A two-helix minibinder against orotate phosphoribosyltransferase

A glutamate in a loop of bacterial orotate phosphoribosyltransferase marked our site, lying near an arginine at the edge of a largely hydrophobic patch. The binder was a 69-residue minibinder. All structures and outcomes here came from computation, and no affinity was measured.

The target sequence was: MSAEARAQLAADIDAAARLTGSFRLRSGAQATEYFDKYRFEADPRLLARVAKAMVLLVPDEVEVLAGVELGGVPIATAMSLFNGRPAAFVRKEAKTYGTCLAVEGGDLRGKHVAIIEDVISTGGAVRDAKARLDEVGAITVAVVCAVWRADRPPAIEGLDIPVFAALTLADLKPR

The starting design was: GEEEEEEEEEREEELEYLRFMLRIGLAIILLAMAEAKQQGDDEAYERAARAMEAFLKYMRKRLAEAEAQ

Backbone model:
């Protein structure tokens, strides 16, 4: 993705997420993140542009796009439309089937997968998703996210796999 | 009690979230299919059809689980 295209995408995402300050958290930034996610995902054309940018970041050896519930599900689906890699979905806890996360999307044993997320701040959901993928025998080789919302280089604490972000926090802040 | 009300509120928020995600995913799939048809791109259309099948299979199961709670 060119620098000009990245700048335009960042501006459009920022405009879509511009309920800044109206949603101040009493204890932190989680509510603001929640609105940011929904704002750009609510526009199918903007979501498609984000997915196209993310497809460019997927390493060649990746066979399956594993979308993390819930924000990663529409993104992994959109990415699958553009690069032809099948999508799988990593569920959070489901009360109907007990406390374990389930992976949907066929037999992933021995498959190279990328974890797909919309916004990563702490990386906890990614660690949980990787654990679930390990349980089904998948080989997680990358994490790809739309927005890296942490003030540090993209990396998941405790995981030795590369993290690729279409946009970082620096891309979204005014200069 | 208060914990039961919080659990019910969380369940209703989850259902709202799932319905929202269903709407978004369908919108993007349908846009891709319409674009593929307009361009005569059979391979893109087939990719969209496969993605739609996988997405709907997941969402139907997920919604059924949440509604059964």
């Amino acid at each position: 993705m060119s620098a000009e295209a990245r700048a335009q995408l960042a501006a459009d995402i920022d405009a879509a997420a511009r309920l800044t300050g109206s949603f101040r958290l009493r204890s932190g930034a989680q509510a603001t993140e929640y609105f940011d996610k929904y704002r750009f995902e609510a526009d199918p054309r903007l979501l498609a542009r984000v997915a196209k940018a993310m497809v460019l970041l997927v390493p060649d050896e990746v066979e399956v796009l594993a979308g993390v519930e819930l924000g990663g599900v529409p993104i992994a689906t959109a990415m699958s439309l553009f690069n032809g890699r099948p999508a799988a979905f990593v569920r959070k806890e489901a009360k109907t089937y007990g406390t374990c996360l389930a992976v949907e999307g066929g037999d992933l044993r021995g498959k190279h997968v990328a974890i797909i997320e919309d916004v990563i701040s702490t990386g906890g959901a990614v660690r949980d998703a990787k654990a679930r993928l390990d349980e089904v025998g998948a080989i997680t080789v990358a994490v790809v996210c739309a927005v890296w919302r942490a003030d540090r280089p993209p990396a998941i604490e405790g995981l030795d796999i590369p993290v690729f972000a279409a946009l970082t926090l620096a891309d979204l802040k005014p200069r | 009690g208060e914990e039961e009300e919080e659990e019910e509120e969380e369940r209703e928020e989850e259902l709202e979230y799932l319905r929202f995600m269903l709407r978004i995913g369908l919108a993007i799939i349908l846009l891709a299919m319409a674009e593929a048809k307009q361009q005569g791109d059979d391979e893109a259309y087939e990719r969209a059809a496969r993605a739609m099948e996988a997405f709907l299979k997941y969402m139907r199961k997920r919604l059924a689980e949440a509604e059964a709670q």

The binder's first helix lay across target Y38, A42, L70, P74 and L81. Its second ran past target V73 and F89 to that glutamate, E69, and its neighbor R91. Each mutant was made from the working design, the best so far, and compared with it. Substitutions always refer to the binder.

The first mutant, I24V with Y58F, came back with predicted affinity flat. Valine kept target E41 but lost A42. Phenylalanine gave up the hydrogen bond to target E69 while its ring stayed against V73 and F89, suggesting the hydroxyl was dispensable. Neither substitution was kept.

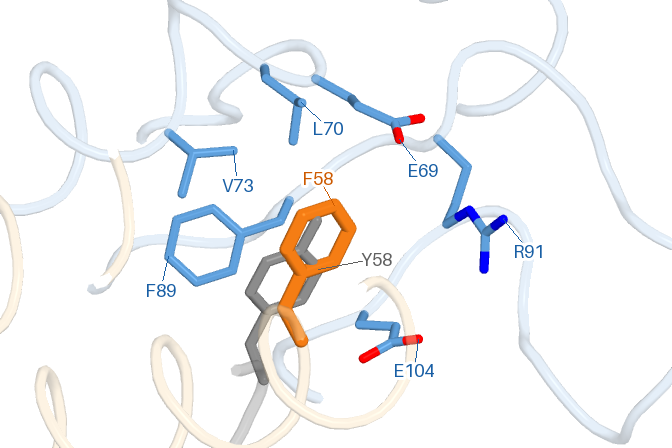
Y58F near target E69, V73 and F89, with the old side chain gray, the new one orange and target residues blue. In every panel, a dashed line is a polar contact in that particular model; the discussion ignores those that don't recur across predictions.

Y17V with A54L likely made a tighter binder, and both entered the working design. Valine held target L70 but let go of Y38. Where alanine had only grazed target F89, leucine reached A87, F89 and E104. That added packing was a plausible cause, though neither substitution was tried alone.

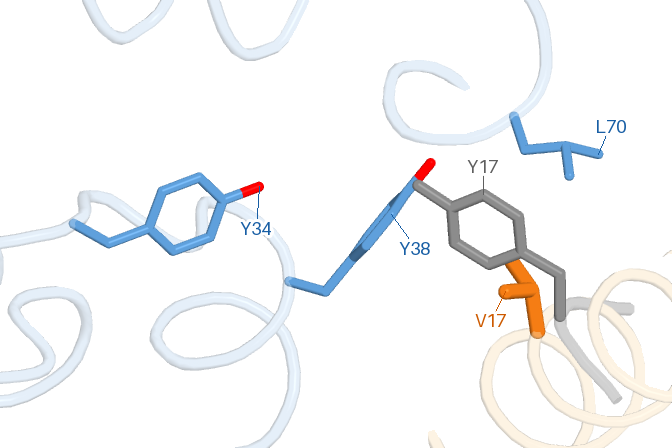
Y17V near target Y34, Y38 and L70.

When L54W and Y58K were introduced, predicted binding declined sharply, and no reliable pose emerged. Tryptophan may have crowded the leucine's place by target F89, or lysine may have put a charge where a ring had covered V73 and F89.

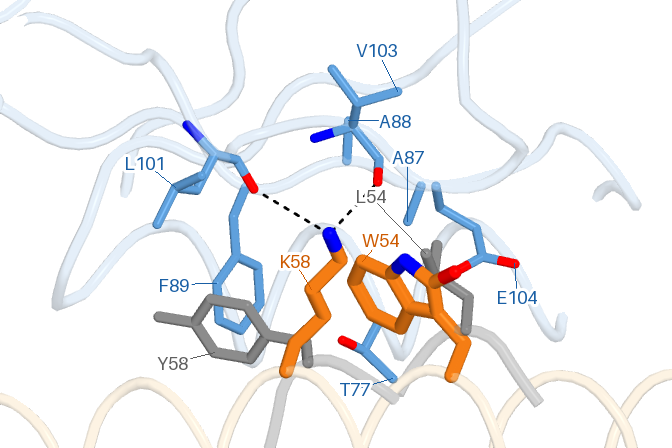
L54W and Y58K near target A87, F89 and E104.

F55L with Q69R was expected to leave binding as it was, and was not adopted. Leucine kept target F89 and lost V73, so a ring seemed optional at 55. Binder position 69 made no lasting contact either way.

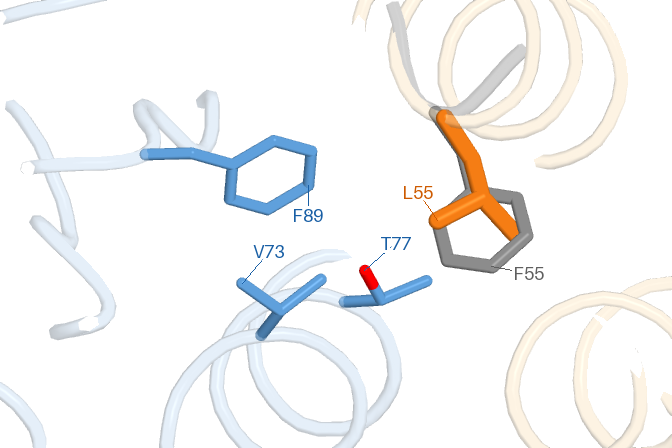
F55L near target V73, T77 and F89.

Following Y58L, the target was predicted to be bound far worse, with the binder's placement uncertain. The tyrosine had hydrogen-bonded to target E69 and rested on V73 and F89. Since phenylalanine had been tolerated, the likelier loss was the broad, flat ring, which a branched side chain could not imitate.

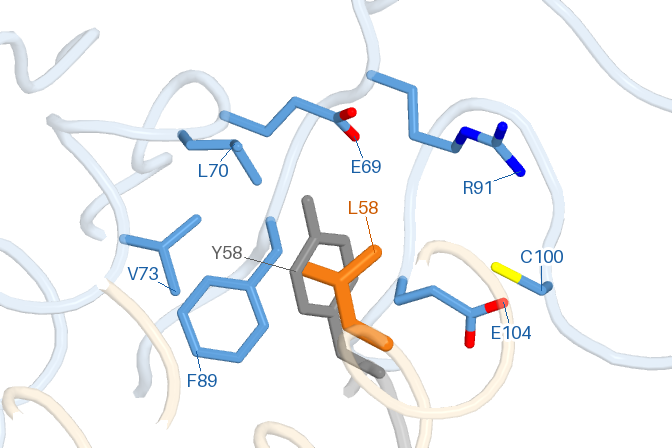
Y58L near target E69, V73 and F89.

For L54M with F55N, predicted affinity was level, and the working design stood. Methionine, another long nonpolar side chain, kept target A87 and F89 and traded E104 for A88. Asparagine at 55 lost target V73 but still touched F89.

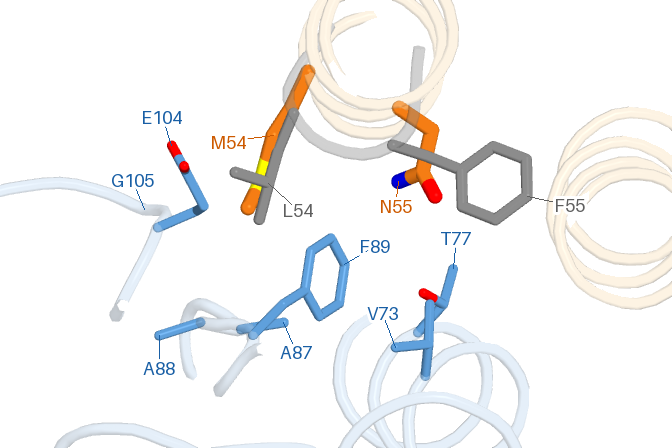
L54M and F55N near target V73, A87, A88 and F89.

R62A likely made a much looser binder, for which no dependable pose was found. Arginine had formed a salt bridge with target E69, which alanine could not. That pairing apparently outweighed any repulsion from nearby target R91.

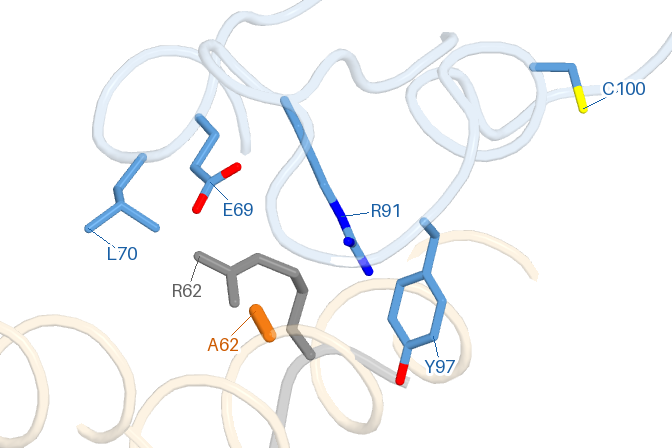
R62A near target E69 and R91.

With I29L and L54V introduced, modelled binding declined and the pose was in doubt. Isoleucine had touched target T77, and leucine had spanned A87, F89 and E104. Valine, shorter and less suited to a helix, may have fallen short, but I29L could also have been responsible.

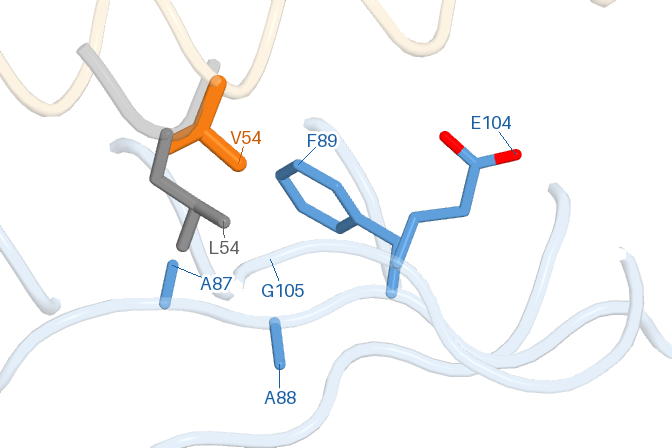
L54V near target A87, F89 and E104.

I24K was expected to weaken binding, and it gave no trustworthy pose. Isoleucine had nestled against target E41, A42 and P44. Despite the neighboring glutamate, this spot seemed to prefer a compact nonpolar group to a long charged one.

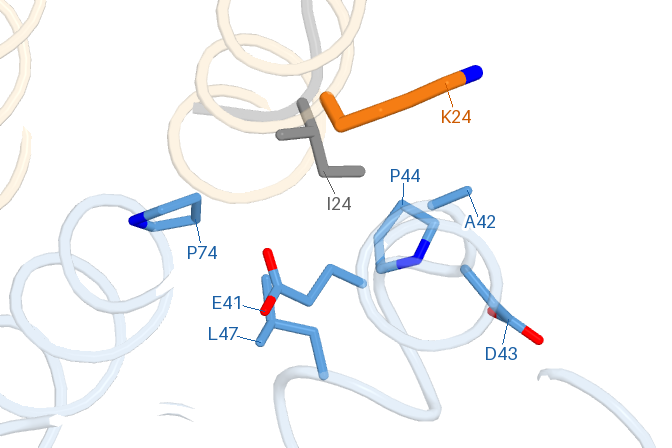
I24K near target E41, A42 and P44.

After F20M, the target was predicted to be bound far better, and this became the working design. Methionine met the same target residues as phenylalanine, Y38 and A42, but the pose shifted: binder E7 reached target R26, and binder I24 left E41. Perhaps the flexible side chain let the helix settle, though the contacts alone did not explain so large a gain.

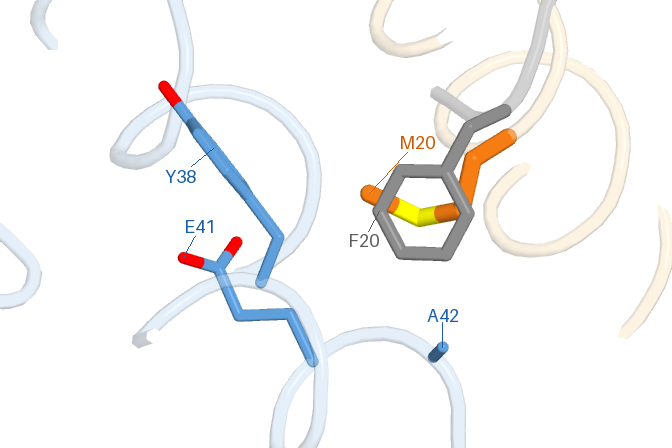
F20M near target Y38, E41 and A42.

E10D with R11E registered as flat in predicted affinity and was set aside. The pose moved, but neither position held a steady contact before or after, which may be why even a charge reversal mattered little.

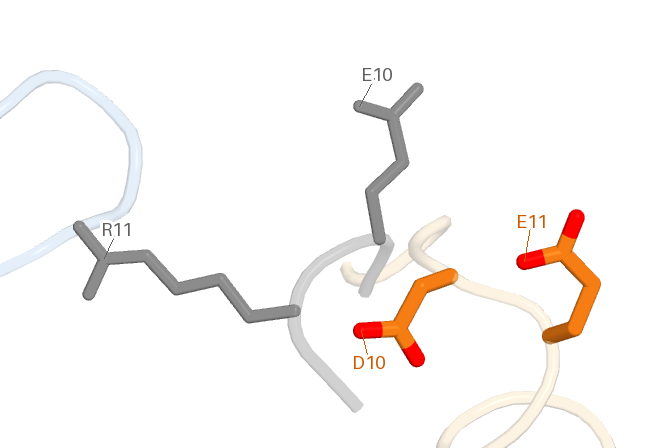
E10D and R11E, with the old binder laid onto the new pose and no target residue close enough to draw.

A51L likely made a tighter binder and was carried forward. Alanine had just brushed target L81, whereas leucine lay against T77, S80 and L81, apparently filling spare room along that helix. Binder I28 also switched from target L47 to L81, and binder E7 lost target R26.

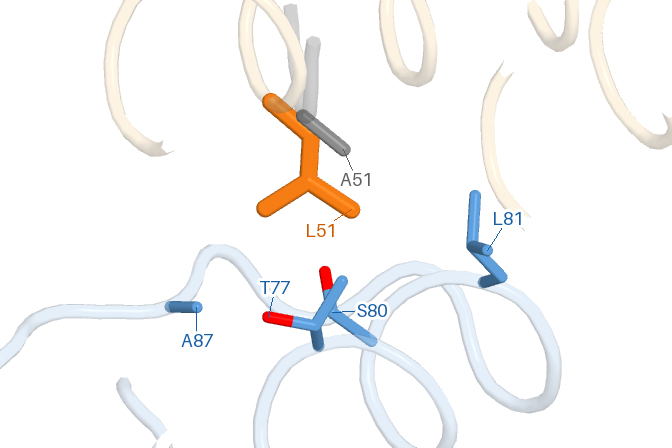
A51L near target T77, S80 and L81.

When I24V and K61D were introduced, predicted binding improved, and both were kept. Position 24 moved from target P44 to A42. Position 61 exchanged a salt bridge with target E104 for one with K95, and binder E65 gained a hydrogen bond to target Y97. These gains perhaps offset new like-charge approaches, binder D61 to target E104 and binder K57 to target K95. I24V had earlier been part of a neutral pair, but in another background, so the credit remained shared.

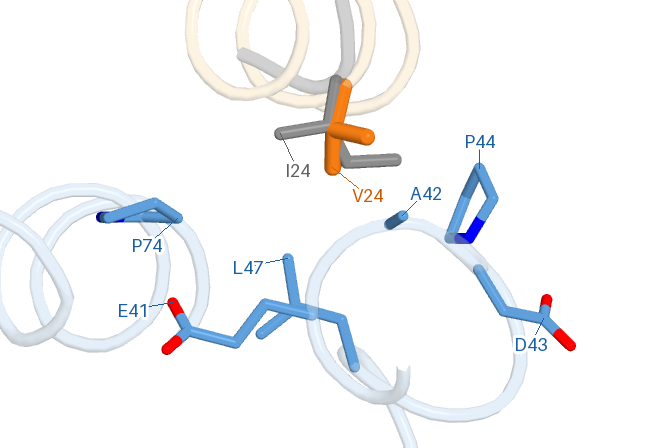
I24V near target E41, A42 and P44.

M21H was expected to leave binding unchanged, and was not retained. The pose shifted as histidine kept target L70 and P74, lost V73, and added Y38 and a hydrogen bond to E41. The polar gain may simply have balanced lost hydrophobic contact.

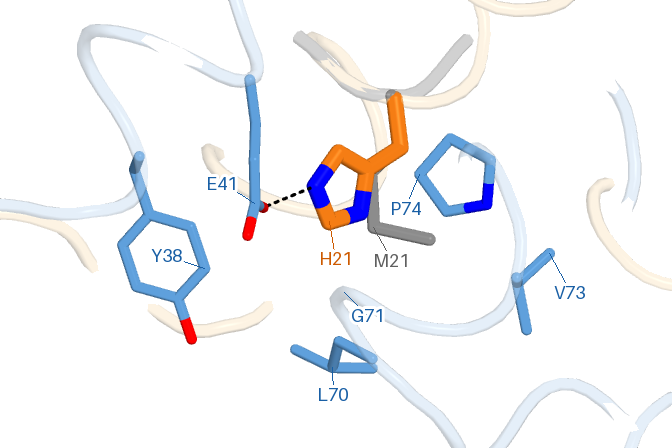
M21H near target Y38, E41, L70 and P74.

Following Y58S and R62K, the target was predicted to be bound much worse. In a shifted pose, serine scarcely reached target V73 and F89, and lysine lay against L70. Both the hydrogen bond and the salt bridge to target E69 were gone, so keeping a positive charge at 62 was not enough in this pair.

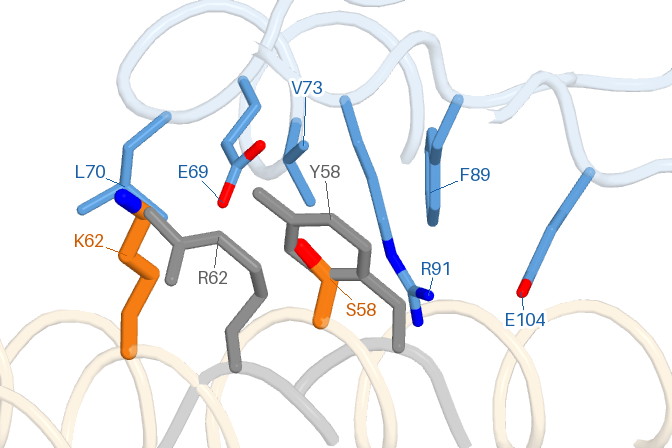
Y58S and R62K near target E69, L70, V73 and F89.

E6A with F55R came back with predicted affinity steeply down. Position 6 had no stable contact in either form. Arginine left target V73 and F89 and hydrogen-bonded to T77. Leucine and asparagine had both kept F89, so losing it, or bringing charge into this nonpolar patch, was the likelier cost, although F55R was not tried alone.

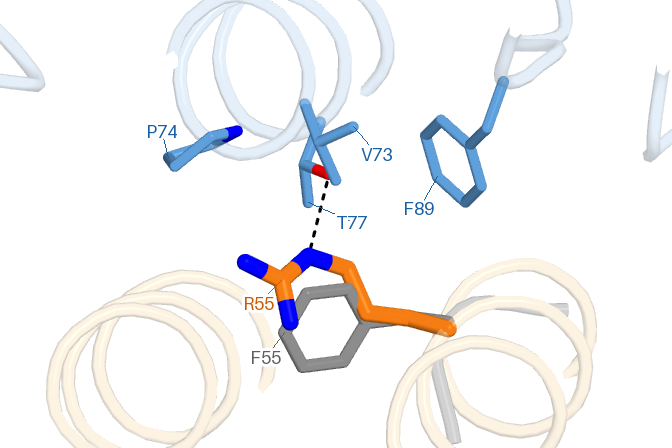
F55R near target V73, T77 and F89.

M21H with Y58F likely made the binder neither tighter nor looser, and the working design stayed. Histidine again hydrogen-bonded to target E41. Phenylalanine lost the hydrogen bond to target E69 but touched it, along with V73, F89, R91 and E104, again suggesting that the ring mattered most.

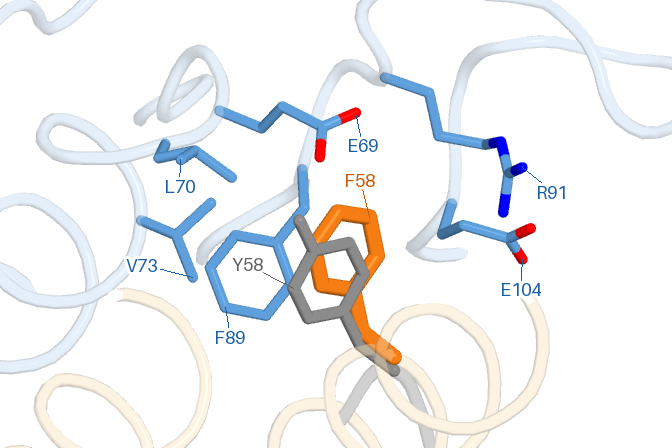
Y58F near target E69, V73, F89 and R91.

The best design overall carried Y17V, F20M, I24V, A51L, A54L and K61D. It was predicted to bind far better than the start, with a confidently modelled interface.

Its sequence was: GEEEEEEEEEREEELEVLRMMLRVGLAIILLAMAEAKQQGDDEAYERAARLMELFLKYMRDRLAEAEAQ

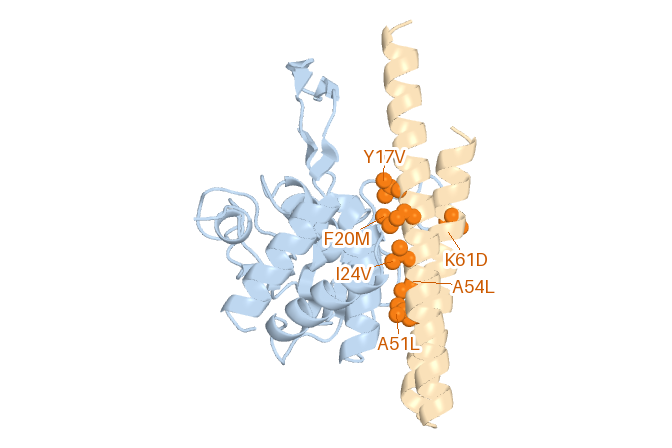
The final complex, with the target pale blue, the binder pale orange and side chains that differ from the start as orange spheres.

So what did this target want? On the binder's second helix, the predictions favored an aromatic ring at 58 over target V73 and F89, and arginine at 62 paired with E69. They favored leucine at 51 against target T77, S80 and L81, leucine or methionine at 54, and an uncharged residue at 55 touching F89. On the first helix, they favored methionine at 20 against target Y38 and A42, and compact nonpolar residues at 17 and 24, while 21 accepted methionine or histidine. At the polar edge, aspartate at 61 facing target K95 belonged to a favored pair.

The predictions argued against leucine at 58, alanine at 62 and lysine at 24. Less certainly, because these came in pairs, they disfavored lysine or serine at 58, lysine at 62, arginine at 55, tryptophan or valine at 54, and leucine at 29.